Changing a nanobody against an actinomycete HIT domain-containing protein

The target is a HIT domain-containing protein from Actinomycetes: MATEPSDYVKHLPIGEQIPFDADGIPGWEIFPFEGDLRVKKLEPPVLPEPARNGAPGGTPCQPCSWQDSDYIWTDEHWRLRTFPEASIPALVMLEPREHCDLADLPAERAAELGALFQRVERAILTLGGIARVHVARYGDGGDHLHWWFSARPEGMLQMRGSCLLIWEDVLPKVEAERWAATNRTIAAAMAADGGSAHV

The starting nanobody, numbered sequentially rather than by an antibody scheme: QVQLVESGGGLVRPGGSLRLSCAASGSSISRYDLGWYRQAPGKQRELVARISVFGNTDYADSVKGRFTISRDNAKNAVYLQMNSLKPEDTAVYYCNAERDYIVYLEYWGQGTQVTVSS

Modelled complex:
């Protein structure tokens, strides 16, 4: 693990006042906060980085300990889960059953990703009223490979782009029965082409 | 950010019981998987019990049937009921809250000492 900052990190303005740029994303309509905003000062790098969940030195892998009943849909090699609540029309995570990171994903599983991503998007689109499904892989916290699928509601231009999940954090939660119905619909749409729905 | 404060530790005789509590502040724990870990002197920290956002539980083999984890989201708290305590349960017990949402958030309490000794 790295214990020294990279050349890129050494040239960052650590601890310095960074001017606020109202022409950047914080001034755009998609950014959900307003007021007297300031750029936080960069803190020094943390090296070595804390171990991720499921990595050596980290807490035990959470997905590896979960049962299929913790997911909304599963098949032999893949699982799809959600959260107890969310503020956007749909929010699910696709995971391989096997504990791996993207670089280590077996070739046969990697070949399945394109069709599988399309399948998850179509399942979400069956809800109606969805303009776009955003797909992202971060991997900063969990070592077990996963992709986020986030639904932007039709007409909400203010929720476009990289701020969708920031809006999710601040908006009121979808009513619990509606959220459950959403996830049953997604799971059933997945199961129509194989695997098992669990909700 | 979540701050976690454990309580309920102490000295107990073998076969006795303790109930550990972990009070959370700063944010609701309803979105977090919660857990108890322990670390005995000279050993690595190990998972004792965890409870998911859905309420599903997971226990170390060494404590199954003796320990029970529970959560009370309304009181913003997580608990560990420890029964039939053994000397090998002696450790510092840590409360933990974890959330993998966009980034991975991980918070730990300061720990509470449990000593099982005659």
């Amino acid at each position: 693990m790295a214990t020294e900052p990279s050349d890129y990190v050494k040239h960052l303005p650590i601890g310095e006042q960074i001017p606020f740029d109202a022409d950047g994303i914080p001034g755009w309509e998609i950014f959900p906060f307003e007021g007297d905003l300031r750029v936080k000062k960069l803190e020094p790098p943390v090296l070595p980085e804390p171990a991720r969940n499921g990595a050596p030195g980290g807490t035990p892998c959470q997905p590896c300990s979960w049962q299929d009943s913790d997911y909304i849909w599963t098949d032999e090699h893949w699982r799809l889960r959600t959260f107890p609540e969310a503020s956007i029309p749909a929010l699910v995570m696709l995971e391989p059953r096997e504990h791996c990171d993207l670089a280590d994903l077996p070739a046969e599983r990697a070949a399945e990703l394109g069709a599988l991503f399309q399948r998850v998007e179509r399942a979400i689109l069956t809800l109606g009223g969805i303009a776009r499904v955003h797909v992202a892989r971060y991997g900063d916290g969990g070592d077990h490979l996963h992709w986020w699928f986030s639904a932007r509601p039709e007409g909400m231009l203010q929720m476009r782009g990289s701020c969708l999940l920031i809006w999710e954090d601040v908006l009121p939660k979808v009513e619990a029965e509606r959220w459950a119905a959403t996830n049953r619909t997604i799971a059933a749409a997945m199961a129509a082409d194989g695997g098992s729905a669990h909700v | 950010q979540v701050q976690l404060v454990e309580s309920g530790g102490g000295l107990v005789r073998p076969g006795g019981s303790l109930r550990l509590s972990c009070a959370a502040s700063g944010s609701s724990i309803s979105r977090y998987d919660l857990g108890w870990y322990r670390q005995a002197p000279g050993k690595q920290r190990e998972l004792v019990a965890r409870i998911s956002v859905f309420g599903n539980t997971d226990y170390a083999d060494s404590v199954k049937g003796r320990f029970t984890i529970s959560r009370d989201n309304a009181k913003n708290a997580v608990y560990l009921q420890m029964n039939s305590l053994k000397p090998e349960d002696t450790a510092v017990y840590y409360c933990n809250a974890e959330r993998d949402y966009i980034v991975y958030l991980e918070y730990w309490g300061q720990g509470t000492q449990v000593t099982v000794s005659s």

All structures and binding effects here are model predictions, and experiments might show otherwise.

The first mutant combined V53W, N56L and D58E in CDR2. Val53 had rested against target Pro84, Asn56 had hydrogen-bonded to target Asp70, and Asp58 had grazed target Ser65. Predicted binding was far weaker, so the starting design remained the incumbent. No reliable binding arrangement emerged, but a bulky tryptophan may have crowded the site, and leucine could not replace the bond to Asp70.

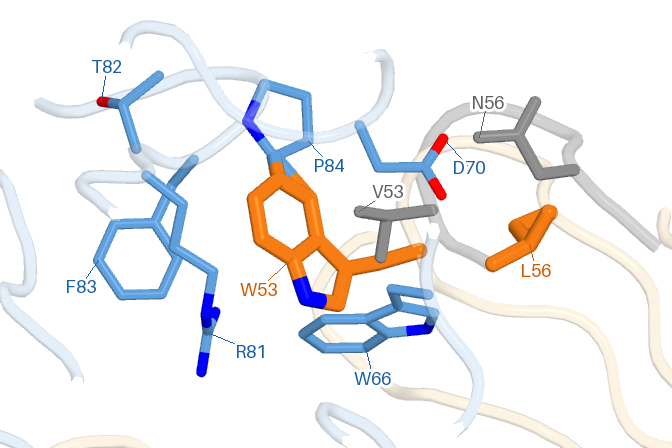
V53W and N56L near target Trp66, Asp70, Phe83 and Pro84, with old side chains gray, new ones orange and target residues blue. In every panel, a dashed line is a polar contact in that particular model; the discussion ignores those that don't recur across predictions.

Y101S and Y104I replaced two CDR3 tyrosines. Tyr101 had lain against target Phe83 and Trp148 and hydrogen-bonded to Glu168, while Tyr104 had met target Asn53 and Gly141 and bonded to Thr59. The calculation disfavored the pair. The nanobody could not be placed with confidence, perhaps because too much packing surface went with the rings.

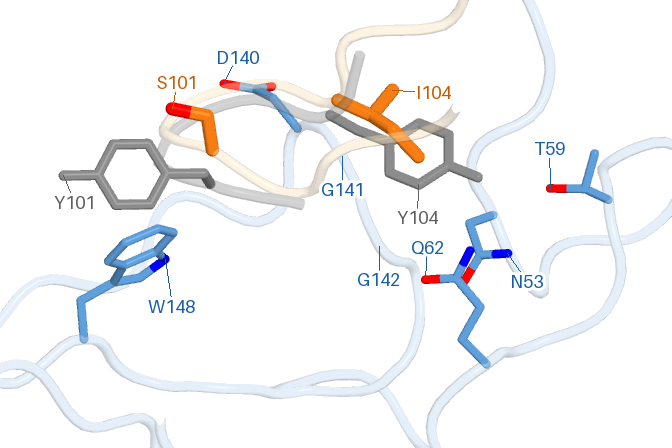
Y104I and Y101S near target Asn53, Thr59, Gly141 and Trp148.

Next came N56R in CDR2, with E98G and E106L in CDR3. Asn56 had bonded to target Asp70, Glu98 had bonded to target Thr59 and Gln62, and Glu106 had only brushed Thr59. Predicted binding was about the same, and the incumbent stayed. Arg56 formed a salt bridge with Asp70, Gly98 made no lasting contact, and binder Tyr104 switched its hydrogen bond from Thr59 to Gln62. Gains and losses may have cancelled.

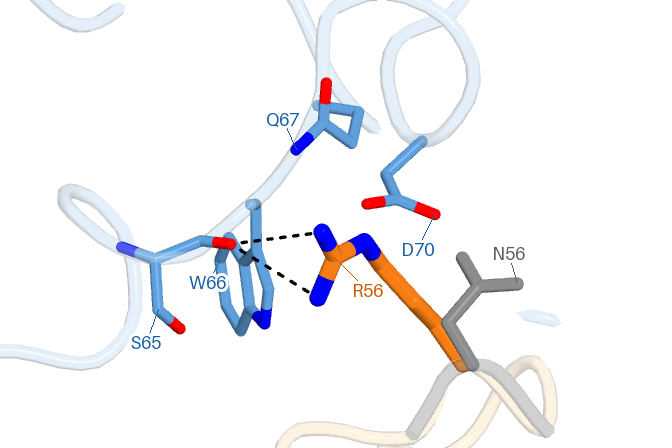
N56R beside target Gln67 and Asp70.

F54A removed a CDR2 ring that had leaned on target Phe83 and Pro84, and D100I replaced a CDR3 aspartate hydrogen-bonded to target His146. The modelled interaction held roughly level, so neither was kept. Ala54 lost touch, whereas Ile100 settled against target Asn53, Gln62 and Gly141, possibly making up the difference.

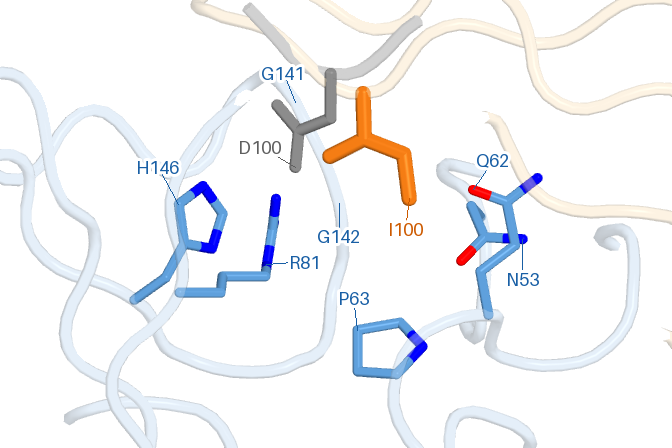
D100I among target Asn53, Gln62, Gly141 and His146.

R50L was tested alone. In CDR2, Arg50 had hydrogen-bonded to the backbone of target Pro60 and Cys61 and to Ser65, while packing against Pro60 and Gln62. The change was predicted to impair binding. Leu50 hardly reached Ser65, and binder Asp33 lost its bond to Gln62. This stretch of the target seems to need a long hydrogen-bond donor, which leucine is not.

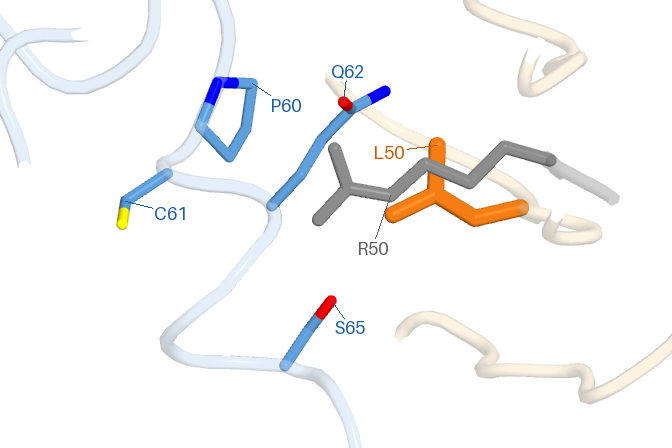
R50L beside target Pro60, Cys61, Gln62 and Ser65.

Another mutant joined D33L in CDR1 to Y101L and Y104F. Asp33 had bonded to target Gln62, and the tyrosines to target Glu168 and Thr59. It came out behind in the prediction, with no trustworthy model of the complex. Every change removed a hydrogen-bonding group, but their separate costs could not be told apart.

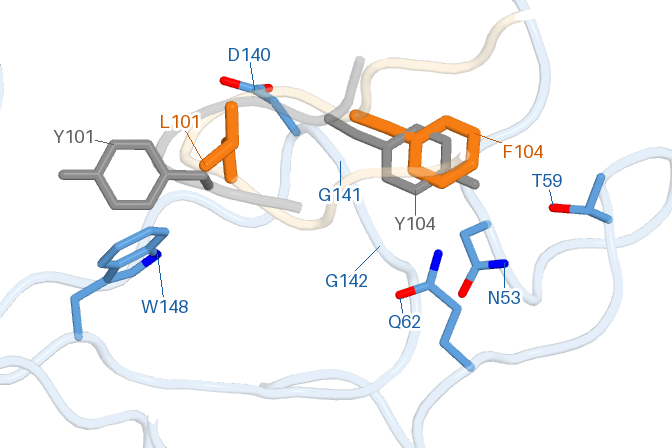
Y104F and Y101L near target Thr59, Gln62, Gly141 and Trp148.

R31D, D58S and E98H spanned all three CDRs. Arg31 had formed salt bridges with target Glu85 and Asp169, Asp58 had skimmed target Ser65, and Glu98 had bonded to target Thr59 and Gln62. The modelled interaction got much weaker, and the nanobody's position was uncertain. A plausible cause was Asp31, which would bring negative charge to an acidic patch.

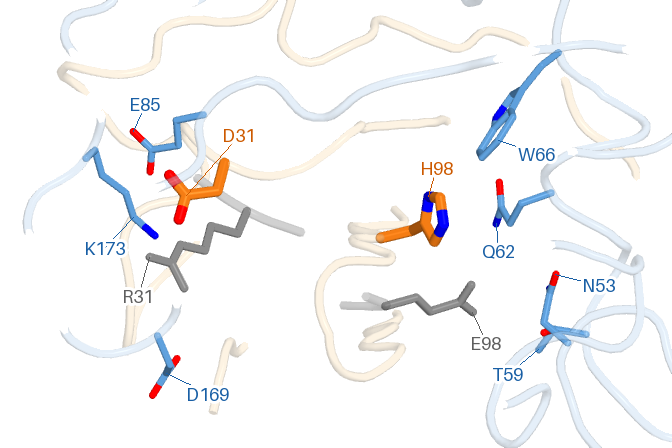
E98H and R31D near target Thr59, Gln62, Glu85 and Asp169.

S52D, V53L and E98P followed. Ser52 had lightly touched target Trp66, Val53 had sat on target Pro84, and Glu98 had engaged target Thr59 and Gln62. Predicted binding was weaker, with no dependable structure to inspect. Since Glu98 had been lost before without a net penalty, proline's backbone constraint or the CDR2 changes seemed likelier causes than its missing bonds.

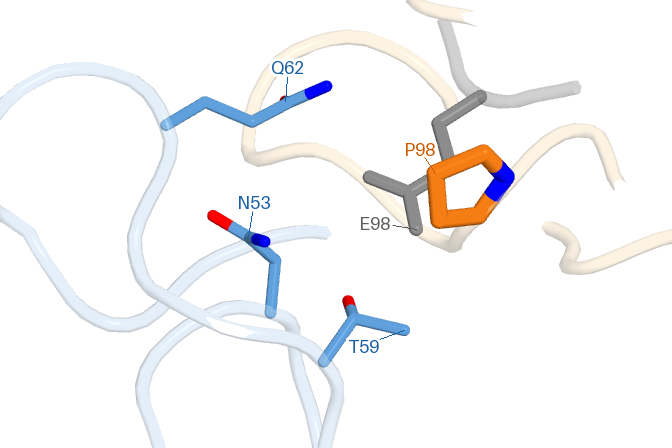
E98P near target Asn53, Thr59 and Gln62.

D33H altered only the CDR1 aspartate that had bonded to target Gln62. It was predicted to improve binding and became the incumbent. His33 packed against both Gln62 and target Trp66, while binder Asp100 traded its bond to target His146 for a salt bridge with Arg81. The flat histidine ring probably suited the neighboring tryptophan better than a small carboxylate had.

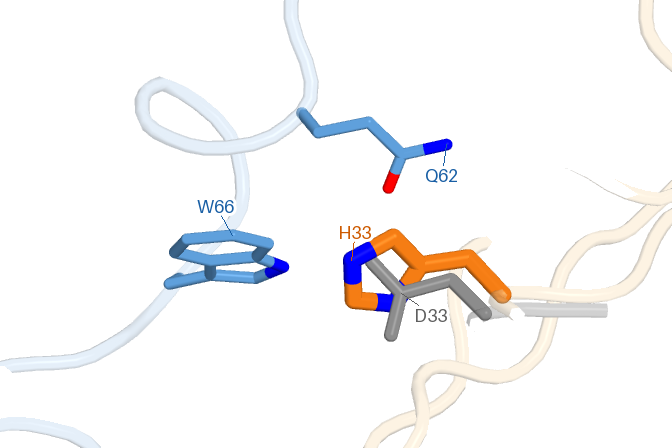
D33H beside target Gln62 and Trp66.

On that background, D100E and I102P reshaped CDR3. Asp100 had paired with target Arg81, and Ile102 had nestled against target Tyr138 and Leu165. The calculation favored this mutant, and both changes were carried forward. Glu100 kept the salt bridge, Pro102 made only glancing contacts, and binder Tyr101 newly reached target Leu91. Extra reach or a stiffer loop may have helped, though neither change was tested alone.

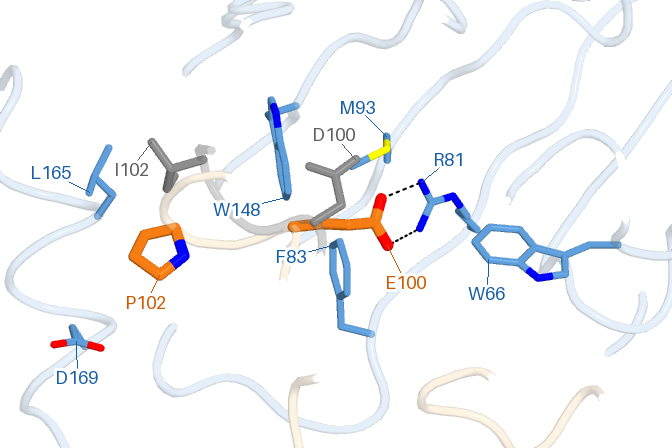
D100E and I102P near target Arg81, Phe83, Leu165 and Asp169.

R50F was paired with E106T. Arg50 had held its bonds to target Pro60, Cys61 and Ser65, while Glu106 had scarcely met target Thr59. The mutant came out far behind in the prediction. Phe50 retained only packing against target Gln62, and Thr106 made no consistent contact. As with leucine, the likely trouble at position 50 was a side chain unable to donate hydrogen bonds.

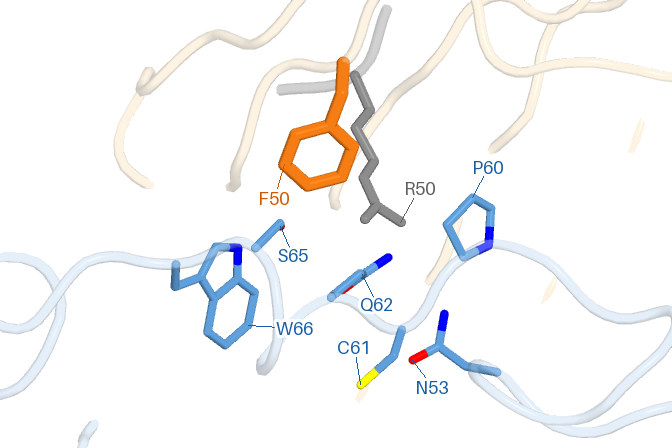
R50F beside target Pro60, Cys61, Gln62 and Ser65.

F54Q replaced a ring that by then only brushed target Asp70 and Pro84. Predicted binding barely moved, and the incumbent stood. Gln54 made similarly faint contacts with target Thr82, Phe83 and Pro84, suggesting that this position contributed little.

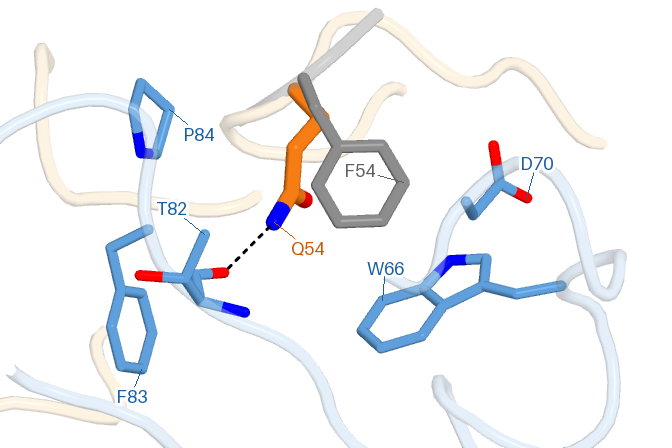
F54Q near target Asp70, Thr82, Phe83 and Pro84.

F54Q then appeared with Y101L and E106R. Phe54 and Glu106 had been marginal contacts, whereas Tyr101 had packed against target Phe83, Leu91, Trp148 and Glu168. The modelled interaction got stronger, and all three changes entered the incumbent. Leu101 kept the hydrophobic partners while leaving Glu168, and Arg106 hydrogen-bonded to target Thr59 and the backbone of Ala51. With F54Q neutral alone, the gain probably came from leucine's fit, arginine's reach or both.

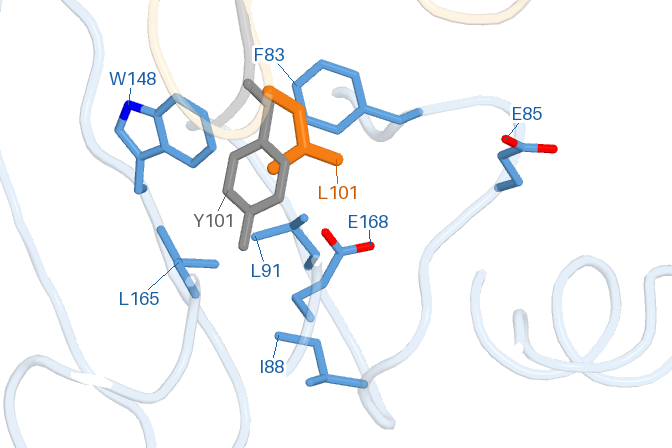
Y101L among target Phe83, Leu91, Trp148 and Glu168.

H33D, L101Y and P102I restored three starting residues. His33 had packed against target Gln62 and Trp66, Leu101 against target Phe83, Leu91 and Trp148, and Pro102 had lightly touched target Trp148, Leu165 and Asp169. Predicted binding was much weaker. Tyr101 bonded to Glu168 but left Phe83 and Leu91, Ile102 returned to target Tyr138 and Leu165, and binder positions 33, 52 and 56 lost their packing against Trp66. The recovered contacts apparently could not offset the lost hydrophobic ones.

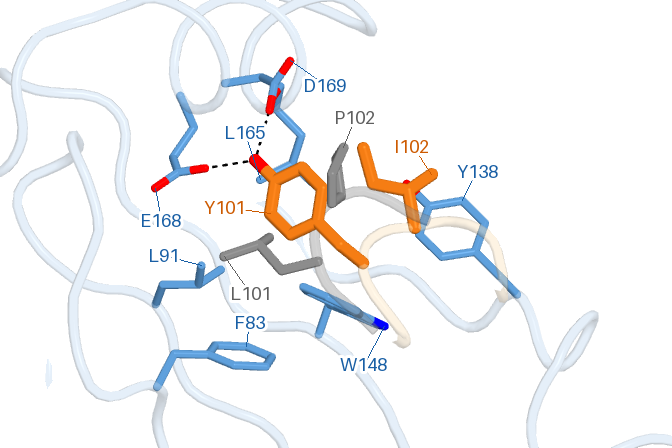
L101Y and P102I near target Phe83, Leu91, Trp148, Leu165 and Glu168.

S30F enlarged a CDR1 serine that had grazed target Glu85, and R106G removed the arginine bonded to target Ala51 and Thr59. The calculation disfavored the combination. Phe30 lay against Glu85, while Gly106 had no lasting partner. That was consistent with a useful role for Arg106, although a nonpolar ring beside glutamate may also have cost something.

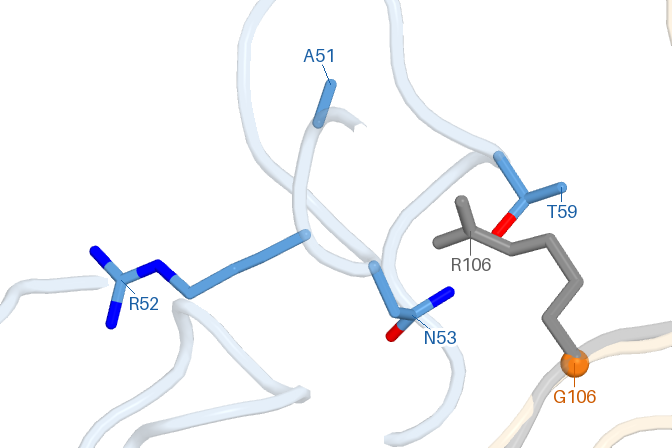
R106G near target Ala51 and Thr59.

V53Y and L101G altered a valine resting on target Pro84 and the leucine lying against target Phe83, Leu91 and Trp148. Together they were predicted to impair binding. Tyr53 added hydrogen bonds to target Arg81 and the Thr82 backbone, but Gly101 only skimmed Trp148. Uncovering that hydrophobic patch probably outweighed the new bonds.

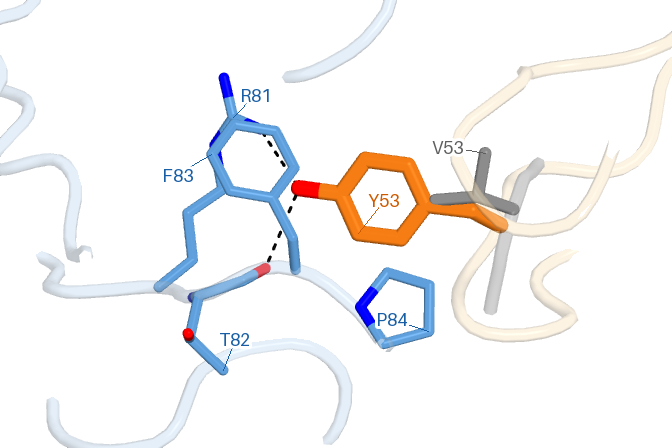
V53Y beside target Arg81, Thr82, Phe83 and Pro84.

The best design overall carried D33H, F54Q, D100E, Y101L, I102P and E106R. Its interface was modelled with confidence, and its predicted binding was far stronger than the starting nanobody's.

Its sequence: QVQLVESGGGLVRPGGSLRLSCAASGSSISRYHLGWYRQAPGKQRELVARISVQGNTDYADSVKGRFTISRDNAKNAVYLQMNSLKPEDTAVYYCNAERELPVYLRYWGQGTQVTVSS

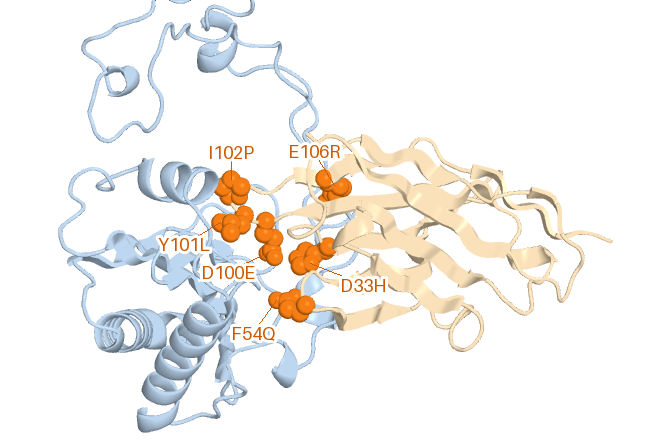
The final complex, with the target pale blue, the nanobody pale orange and the changed side chains as orange spheres.

Against this target, the predictions favor a binder that grips the stretch from Thr59 to Trp66. Binder Arg50 supplies hydrogen bonds to its backbone, and a histidine ring at 33 covers target Gln62 and Trp66. Binder Arg106, Glu98 and the framework residues Tyr37, Leu47 and Trp108 gather around target Thr59 and Pro60, with Tyr104 against target Asn53 and Gly141.

Elsewhere, the predictions favor a hydrophobic side chain at binder position 101 against target Phe83, Leu91 and Trp148, best realized with leucine next to Pro102. They also favor complementary charges, with binder Glu100 facing target Arg81 and binder Arg31 facing target Glu85 and Glu168. Position 54 appears tolerant. The clearest thing to avoid is a nonpolar residue at 50. Tiny residues at 101, an acid at 31 and larger residues at 53 also look unpromising, though they were only seen alongside other changes.